# Fitting a nanobody to a RadC-like JAB domain protein

How can one binder cover greasy helix side chains while satisfying the polar backbone of nearby loops? This site on the RadC-like JAB domain-containing protein from Rathayibacter poses both problems. All structures and outcomes here are computed predictions, untested by experiment.

Target sequence: MTTERHHPLDPPESDTMTTLDHAAPAPHLDTPLLNAPLLNDRELRERVSSLIGPAYRRALWPIFLDRDGVQLPILYPVDGLPVHPDEEKTERIVAILAKAVAHQDVGSIAFALERPGRAFLGATDRVLARHLAAACHRRAIPLRALLLVHDEGVRVVAATEYAAATT

Starting nanobody: QVKLQESGGGLVQPGESLTLSCAVSVRISDLLIMGWYRQAPGKQREMVASIVTGVGTNYLDSVKGRFTVSRDNTKNTVKLQMNSLKPEDTAIYYCNAQRLDWYGYYDYWGQGTQVTVSS

Numbering is sequential along each chain and follows no antibody scheme. Initially, the binder's CDR3 sets L100 and W102 against hydrophobic side chains and runs alongside the target's N-terminal segment. CDR1 meets target Y76 and A100, while CDR2 lies by target P73, I74, H103 and Q104. Each candidate makes one swap in the current lead, beginning with this design.

## D101K

What does reversing a CDR3 charge do?

Prediction: D101K ranks far worse. Aspartate rests against target D79, which lysine only grazes despite its opposite charge. The binder shifts, and its W102 loses a hydrogen bond to the target's V78 backbone.

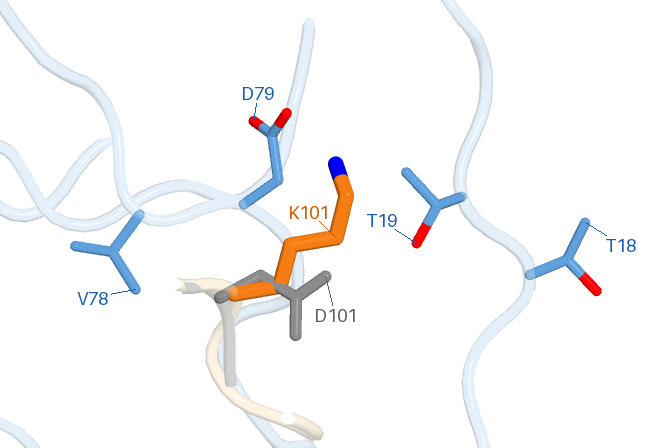
D101K, with the old side chain gray, the new one orange, and target T18, T19, V78 and D79 blue. In every panel, a dashed line is a polar contact in that particular model; the text follows the consensus of the predictions, so the two can differ.

## D101M

How does a neutral side chain fare there?

Prediction: D101M is a far poorer predicted binder. No reliable pose emerges, so contacts cannot explain it. Both replacements may disturb a loop shape that aspartate supports.

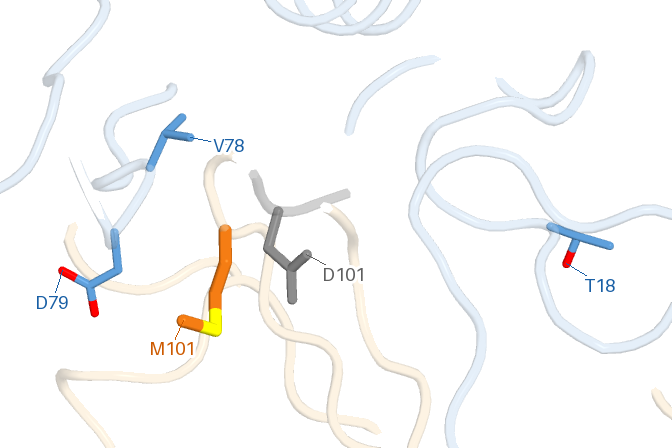
D101M beside target T18, V78 and D79.

## T53S

Does removing a methyl group in CDR2 matter?

Prediction: T53S ranks better and becomes the current lead. Threonine only skims target P73 and I74, whereas serine and neighboring binder V52 settle against I74. The smaller residue may allow a closer fit in this pose.

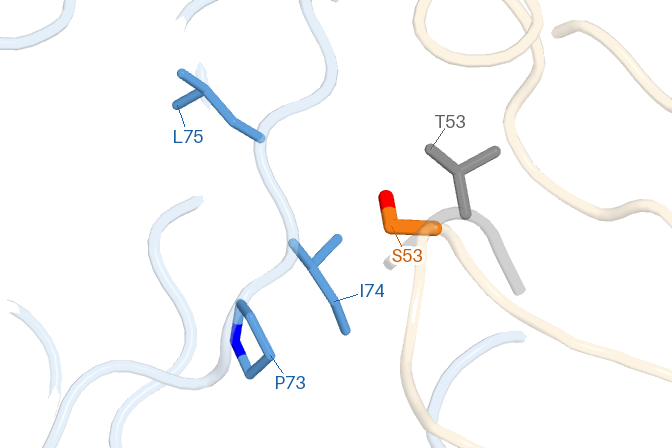
T53S near target P73, I74 and L75.

## S53V

What if this position becomes hydrophobic?

Prediction: S53V is computed to be unfavorable. Its contact moves from target I74 to Y76. Binder V52 loses its packing with target I74 and A100, and binder N58 its hydrogen bond to target H103, suggesting a poorer CDR2 fit.

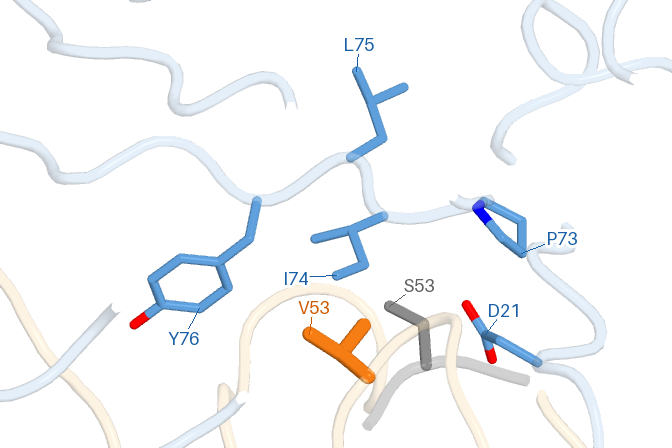
S53V with target I74, L75 and Y76.

## Y103P

How does proline affect CDR3?

Prediction: Y103P ranks far worse. Tyrosine touches target G80, and its backbone hydrogen-bonds to target H6 and L9. Proline keeps none of this, and the pose shifts. Its constrained ring and missing amide hydrogen are plausible causes.

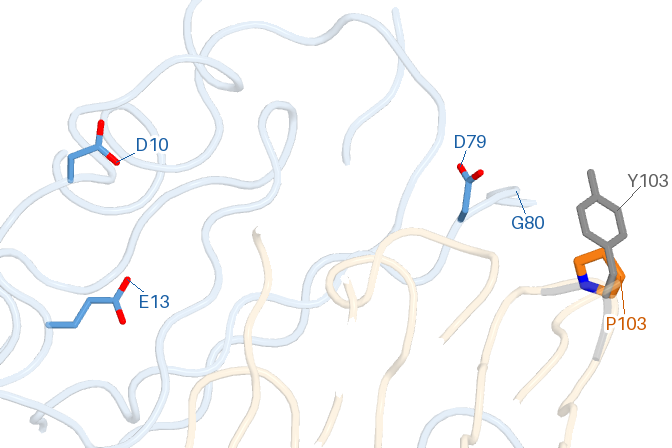
Y103P near target D10, E13, D79 and G80.

## L31H

What does a polar ring do in CDR1?

Prediction: L31H gives a far poorer predicted binder. Leucine scarcely reaches target Y76. Histidine hydrogen-bonds to target D79, but with the nanobody in a different pose, so the new bond apparently cannot compensate for the rearrangement.

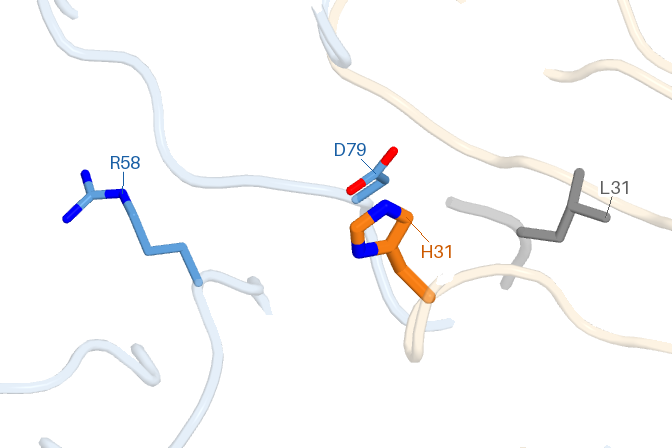
L31H near target R58 and D79, with the old binder overlaid on the new pose.

## L100M

Are two hydrophobic side chains interchangeable in CDR3?

Prediction: L100M is computed to be strongly unfavorable. Methionine keeps the backbone bond to target Y76 and contact with I93, I96 and L97, but misses V78. The binder shifts and loses hydrogen bonds to target H6 and L9. Leucine's branched shape probably fits this patch better.

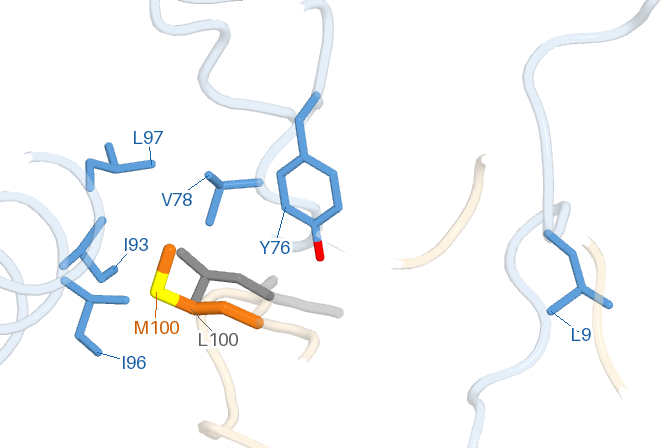
L100M among target Y76, V78, I93, I96 and L97.

## Y103N

Can a small amide stand in for tyrosine?

Prediction: Y103N ranks worse. The backbone bond to target H6 survives, but the L9 bond and G80 contact disappear as the pose shifts. Retaining an ordinary backbone may explain why asparagine costs less than proline.

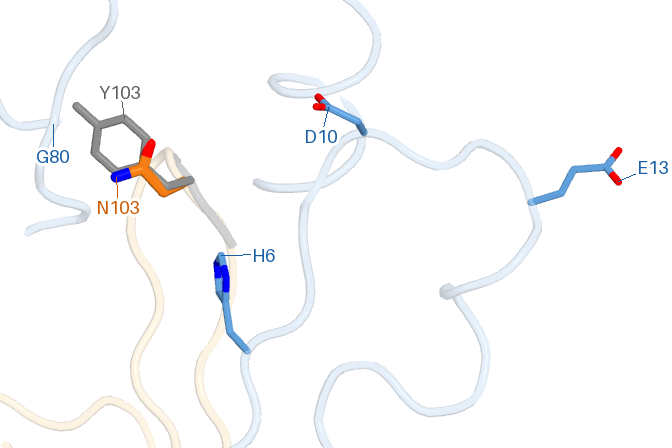
Y103N with target H6, D10, E13 and G80.

## R99K

Does the type of positive side chain matter here in CDR3?

Prediction: R99K ranks about the same, so arginine stays. Both residues merely brush target Y76, which suggests that the interface depends little on arginine's guanidinium group.

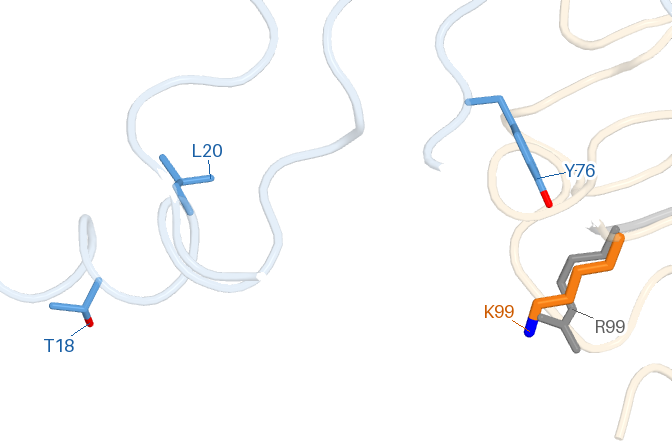
R99K near target T18, L20 and Y76.

## V55G

What follows from removing a CDR2 side chain?

Prediction: V55G is a better predicted binder and becomes the current lead. Valine's packing against target P73 and I74 goes. In the shifted pose, binder S53 leaves target I74, hydrogen-bonds to the L75 backbone and meets Y76. Glycine's small size and flexibility probably let the backbones pair.

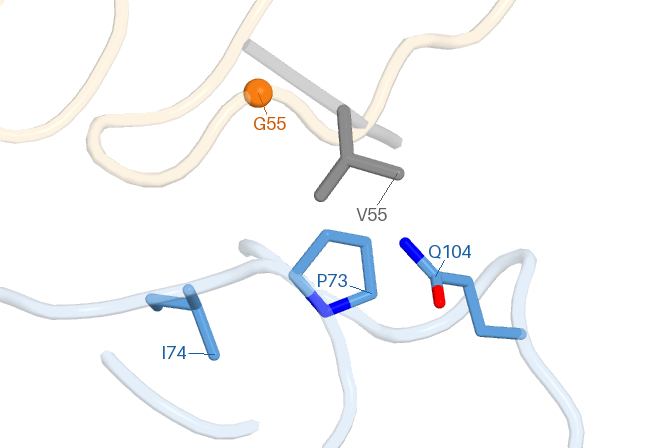
V55G beside target P73, I74 and Q104.

## G56V

What about adding a side chain next door?

Prediction: G56V leaves the ranking essentially unchanged and is not kept. Valine preserves glycine's backbone bond to target P73 and adds contact with P73, I74 and Q104. The pose shifts, and the extra packing brings no evident gain.

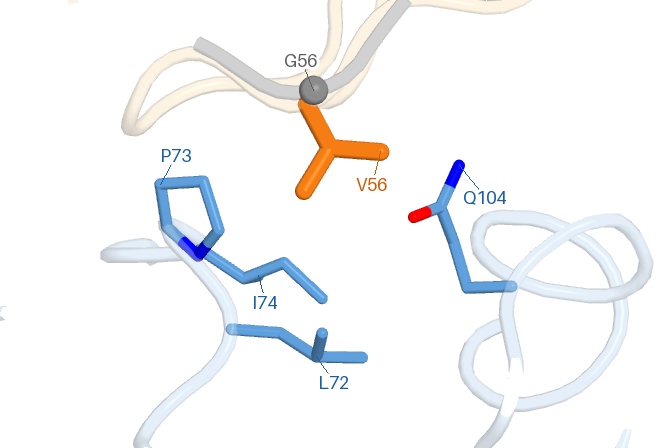
G56V with target L72, P73, I74 and Q104.

## G56L

How does leucine fare at that position?

Prediction: G56L is computed to be favorable and joins the current lead. Leucine also keeps the backbone bond, while lying against target P73, V101, H103 and Q104 in a shifted pose. Its longer reach, to V101 and H103, may be what separates it from valine.

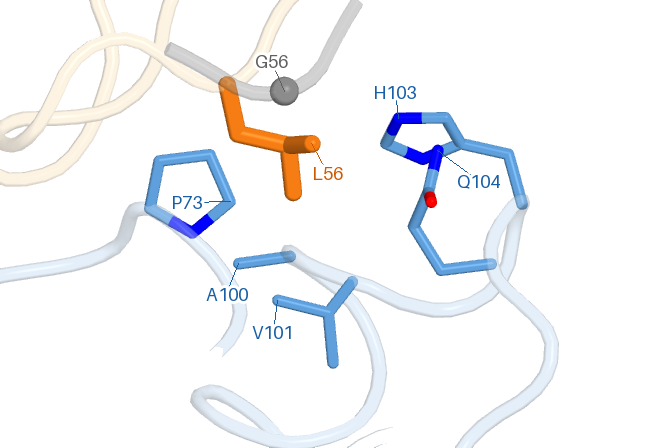
G56L among target P73, V101, H103 and Q104.

## S53R

What does a long, charged side chain do in CDR2?

Prediction: S53R ranks worse. Arginine retains serine's bonds to target L75 and its contact with Y76. However, binder L56 and T57 lose their hold on target H103, so the cost may arise further along the loop, despite new contacts elsewhere.

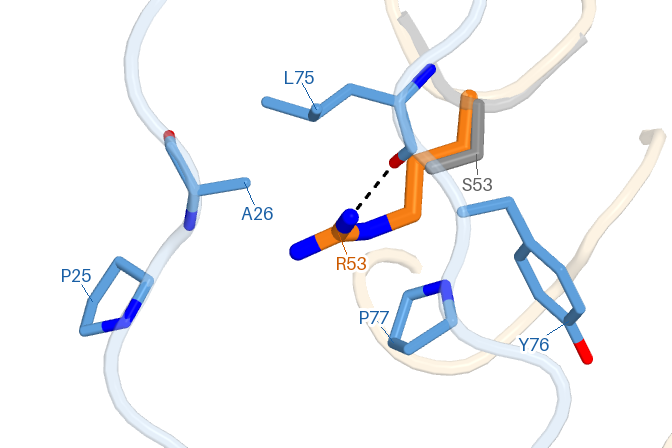
S53R near target P25, L75, Y76 and P77.

## R99S

Does removing this CDR3 charge matter?

Prediction: S99 ranks about level with R99, and the swap is not kept. Arginine grazes target T18 and Y76, and serine only Y76. Although the pose shifts, neither charge nor length seems important here.

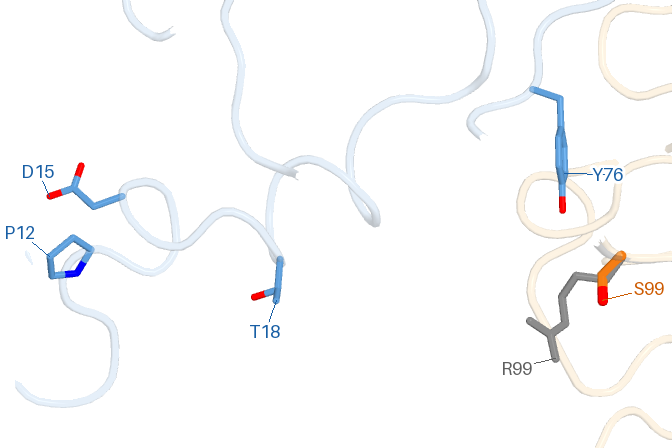
R99S with target P12, D15, T18 and Y76.

## D107F

What if an aromatic ring replaces an acid late in CDR3?

Prediction: D107F is computed to be roughly neutral, so aspartate stays. The backbone bond to target R5 is lost, and phenylalanine only skims H6, H7 and P8. A new bond from binder W102's backbone to target K89 may offset the loss.

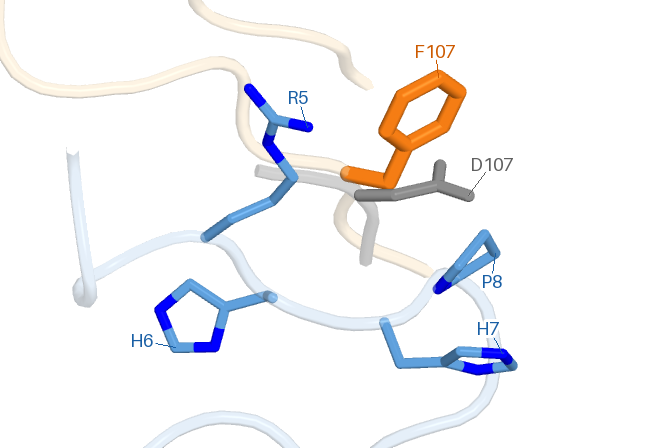
D107F alongside target R5, H6, H7 and P8.

## S53T

What does restoring threonine do in the altered CDR2?

Prediction: S53T ranks about the same, and serine is retained. Threonine keeps the backbone pairing with target L75, loses the additional L75 bond and Y76 contact, and touches target L29. Serine's earlier advantage seems to depend on the surrounding loop.

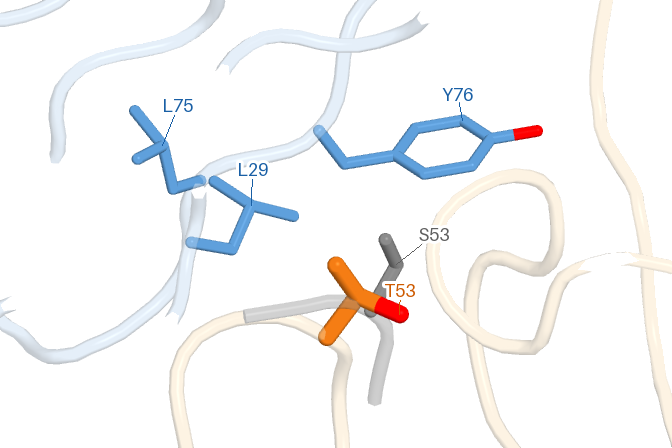
S53T near target L29, L75 and Y76.

## Y103N with G55 and L56

How does asparagine fare in the current lead?

Prediction: Y103N now makes little difference to the ranking and is not adopted. Tyrosine here contacts only target G80, and asparagine finds no lasting partner. The backbone bonds to target H6 and L9 are already absent, so there is probably less to lose.

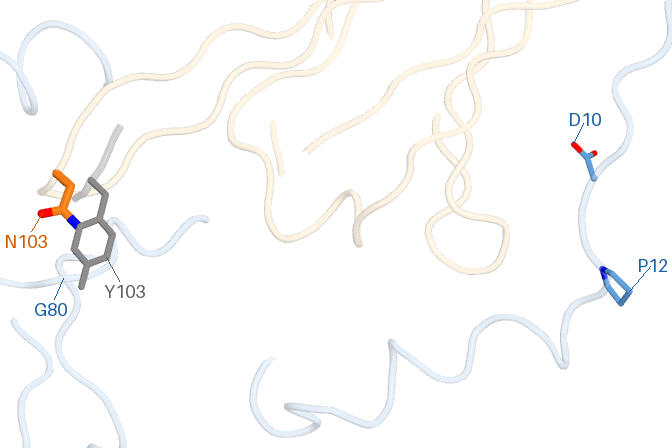
Y103N beside target D10, P12 and G80.

## T53S, V55G and G56L together

The best design overall carries these three CDR2 swaps. It ranks far better than the start, and its interface is predicted with confidence.

Final nanobody: QVKLQESGGGLVQPGESLTLSCAVSVRISDLLIMGWYRQAPGKQREMVASIVSGGLTNYLDSVKGRFTVSRDNTKNTVKLQMNSLKPEDTAIYYCNAQRLDWYGYYDYWGQGTQVTVSS

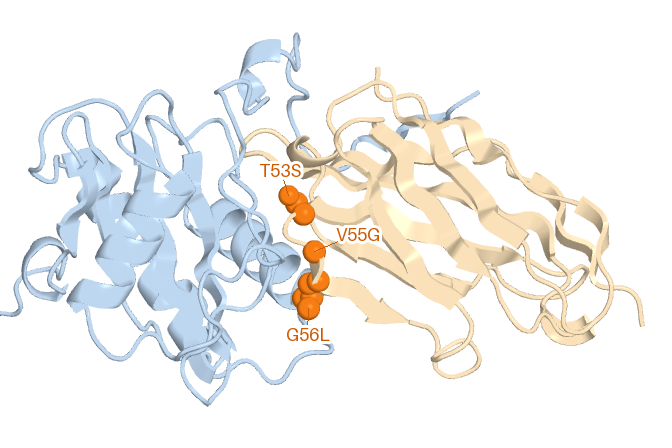
The final complex, with the target pale blue, the binder pale orange and the side chains changed by T53S, V55G and G56L as orange spheres.

## What this target wants from a binder

The predictions favor a hydrophobic anchor in CDR3. Binder L100 fits against target V78, I93, I96 and L97, where even methionine is a poor substitute. Binder W102, never swapped, spreads its large ring across a patch including target L60, L81, P82 and L128. Between them, aspartate is preferred at binder position 101. Binder Y105, D107 and framework W109 pair with the target's N-terminal backbone, while CDR1's L32 and I33 cover target Y76 and A100.

In CDR2, the predictions favor small residues followed by a longer hydrophobic one. Serine at 53 (or threonine in the final loop) and glycine at 55 pair with the backbone of target L75 and P73, and leucine at 56 reaches target V101 and H103.

Binder positions 99 and 107 tolerate the swaps tried, while tolerance of asparagine at 103 depends on context. The predictions disfavor lysine or methionine at 101, proline at 103, histidine at 31, and valine or arginine at 53. A new contact is best judged by what happens to the rest of the interface.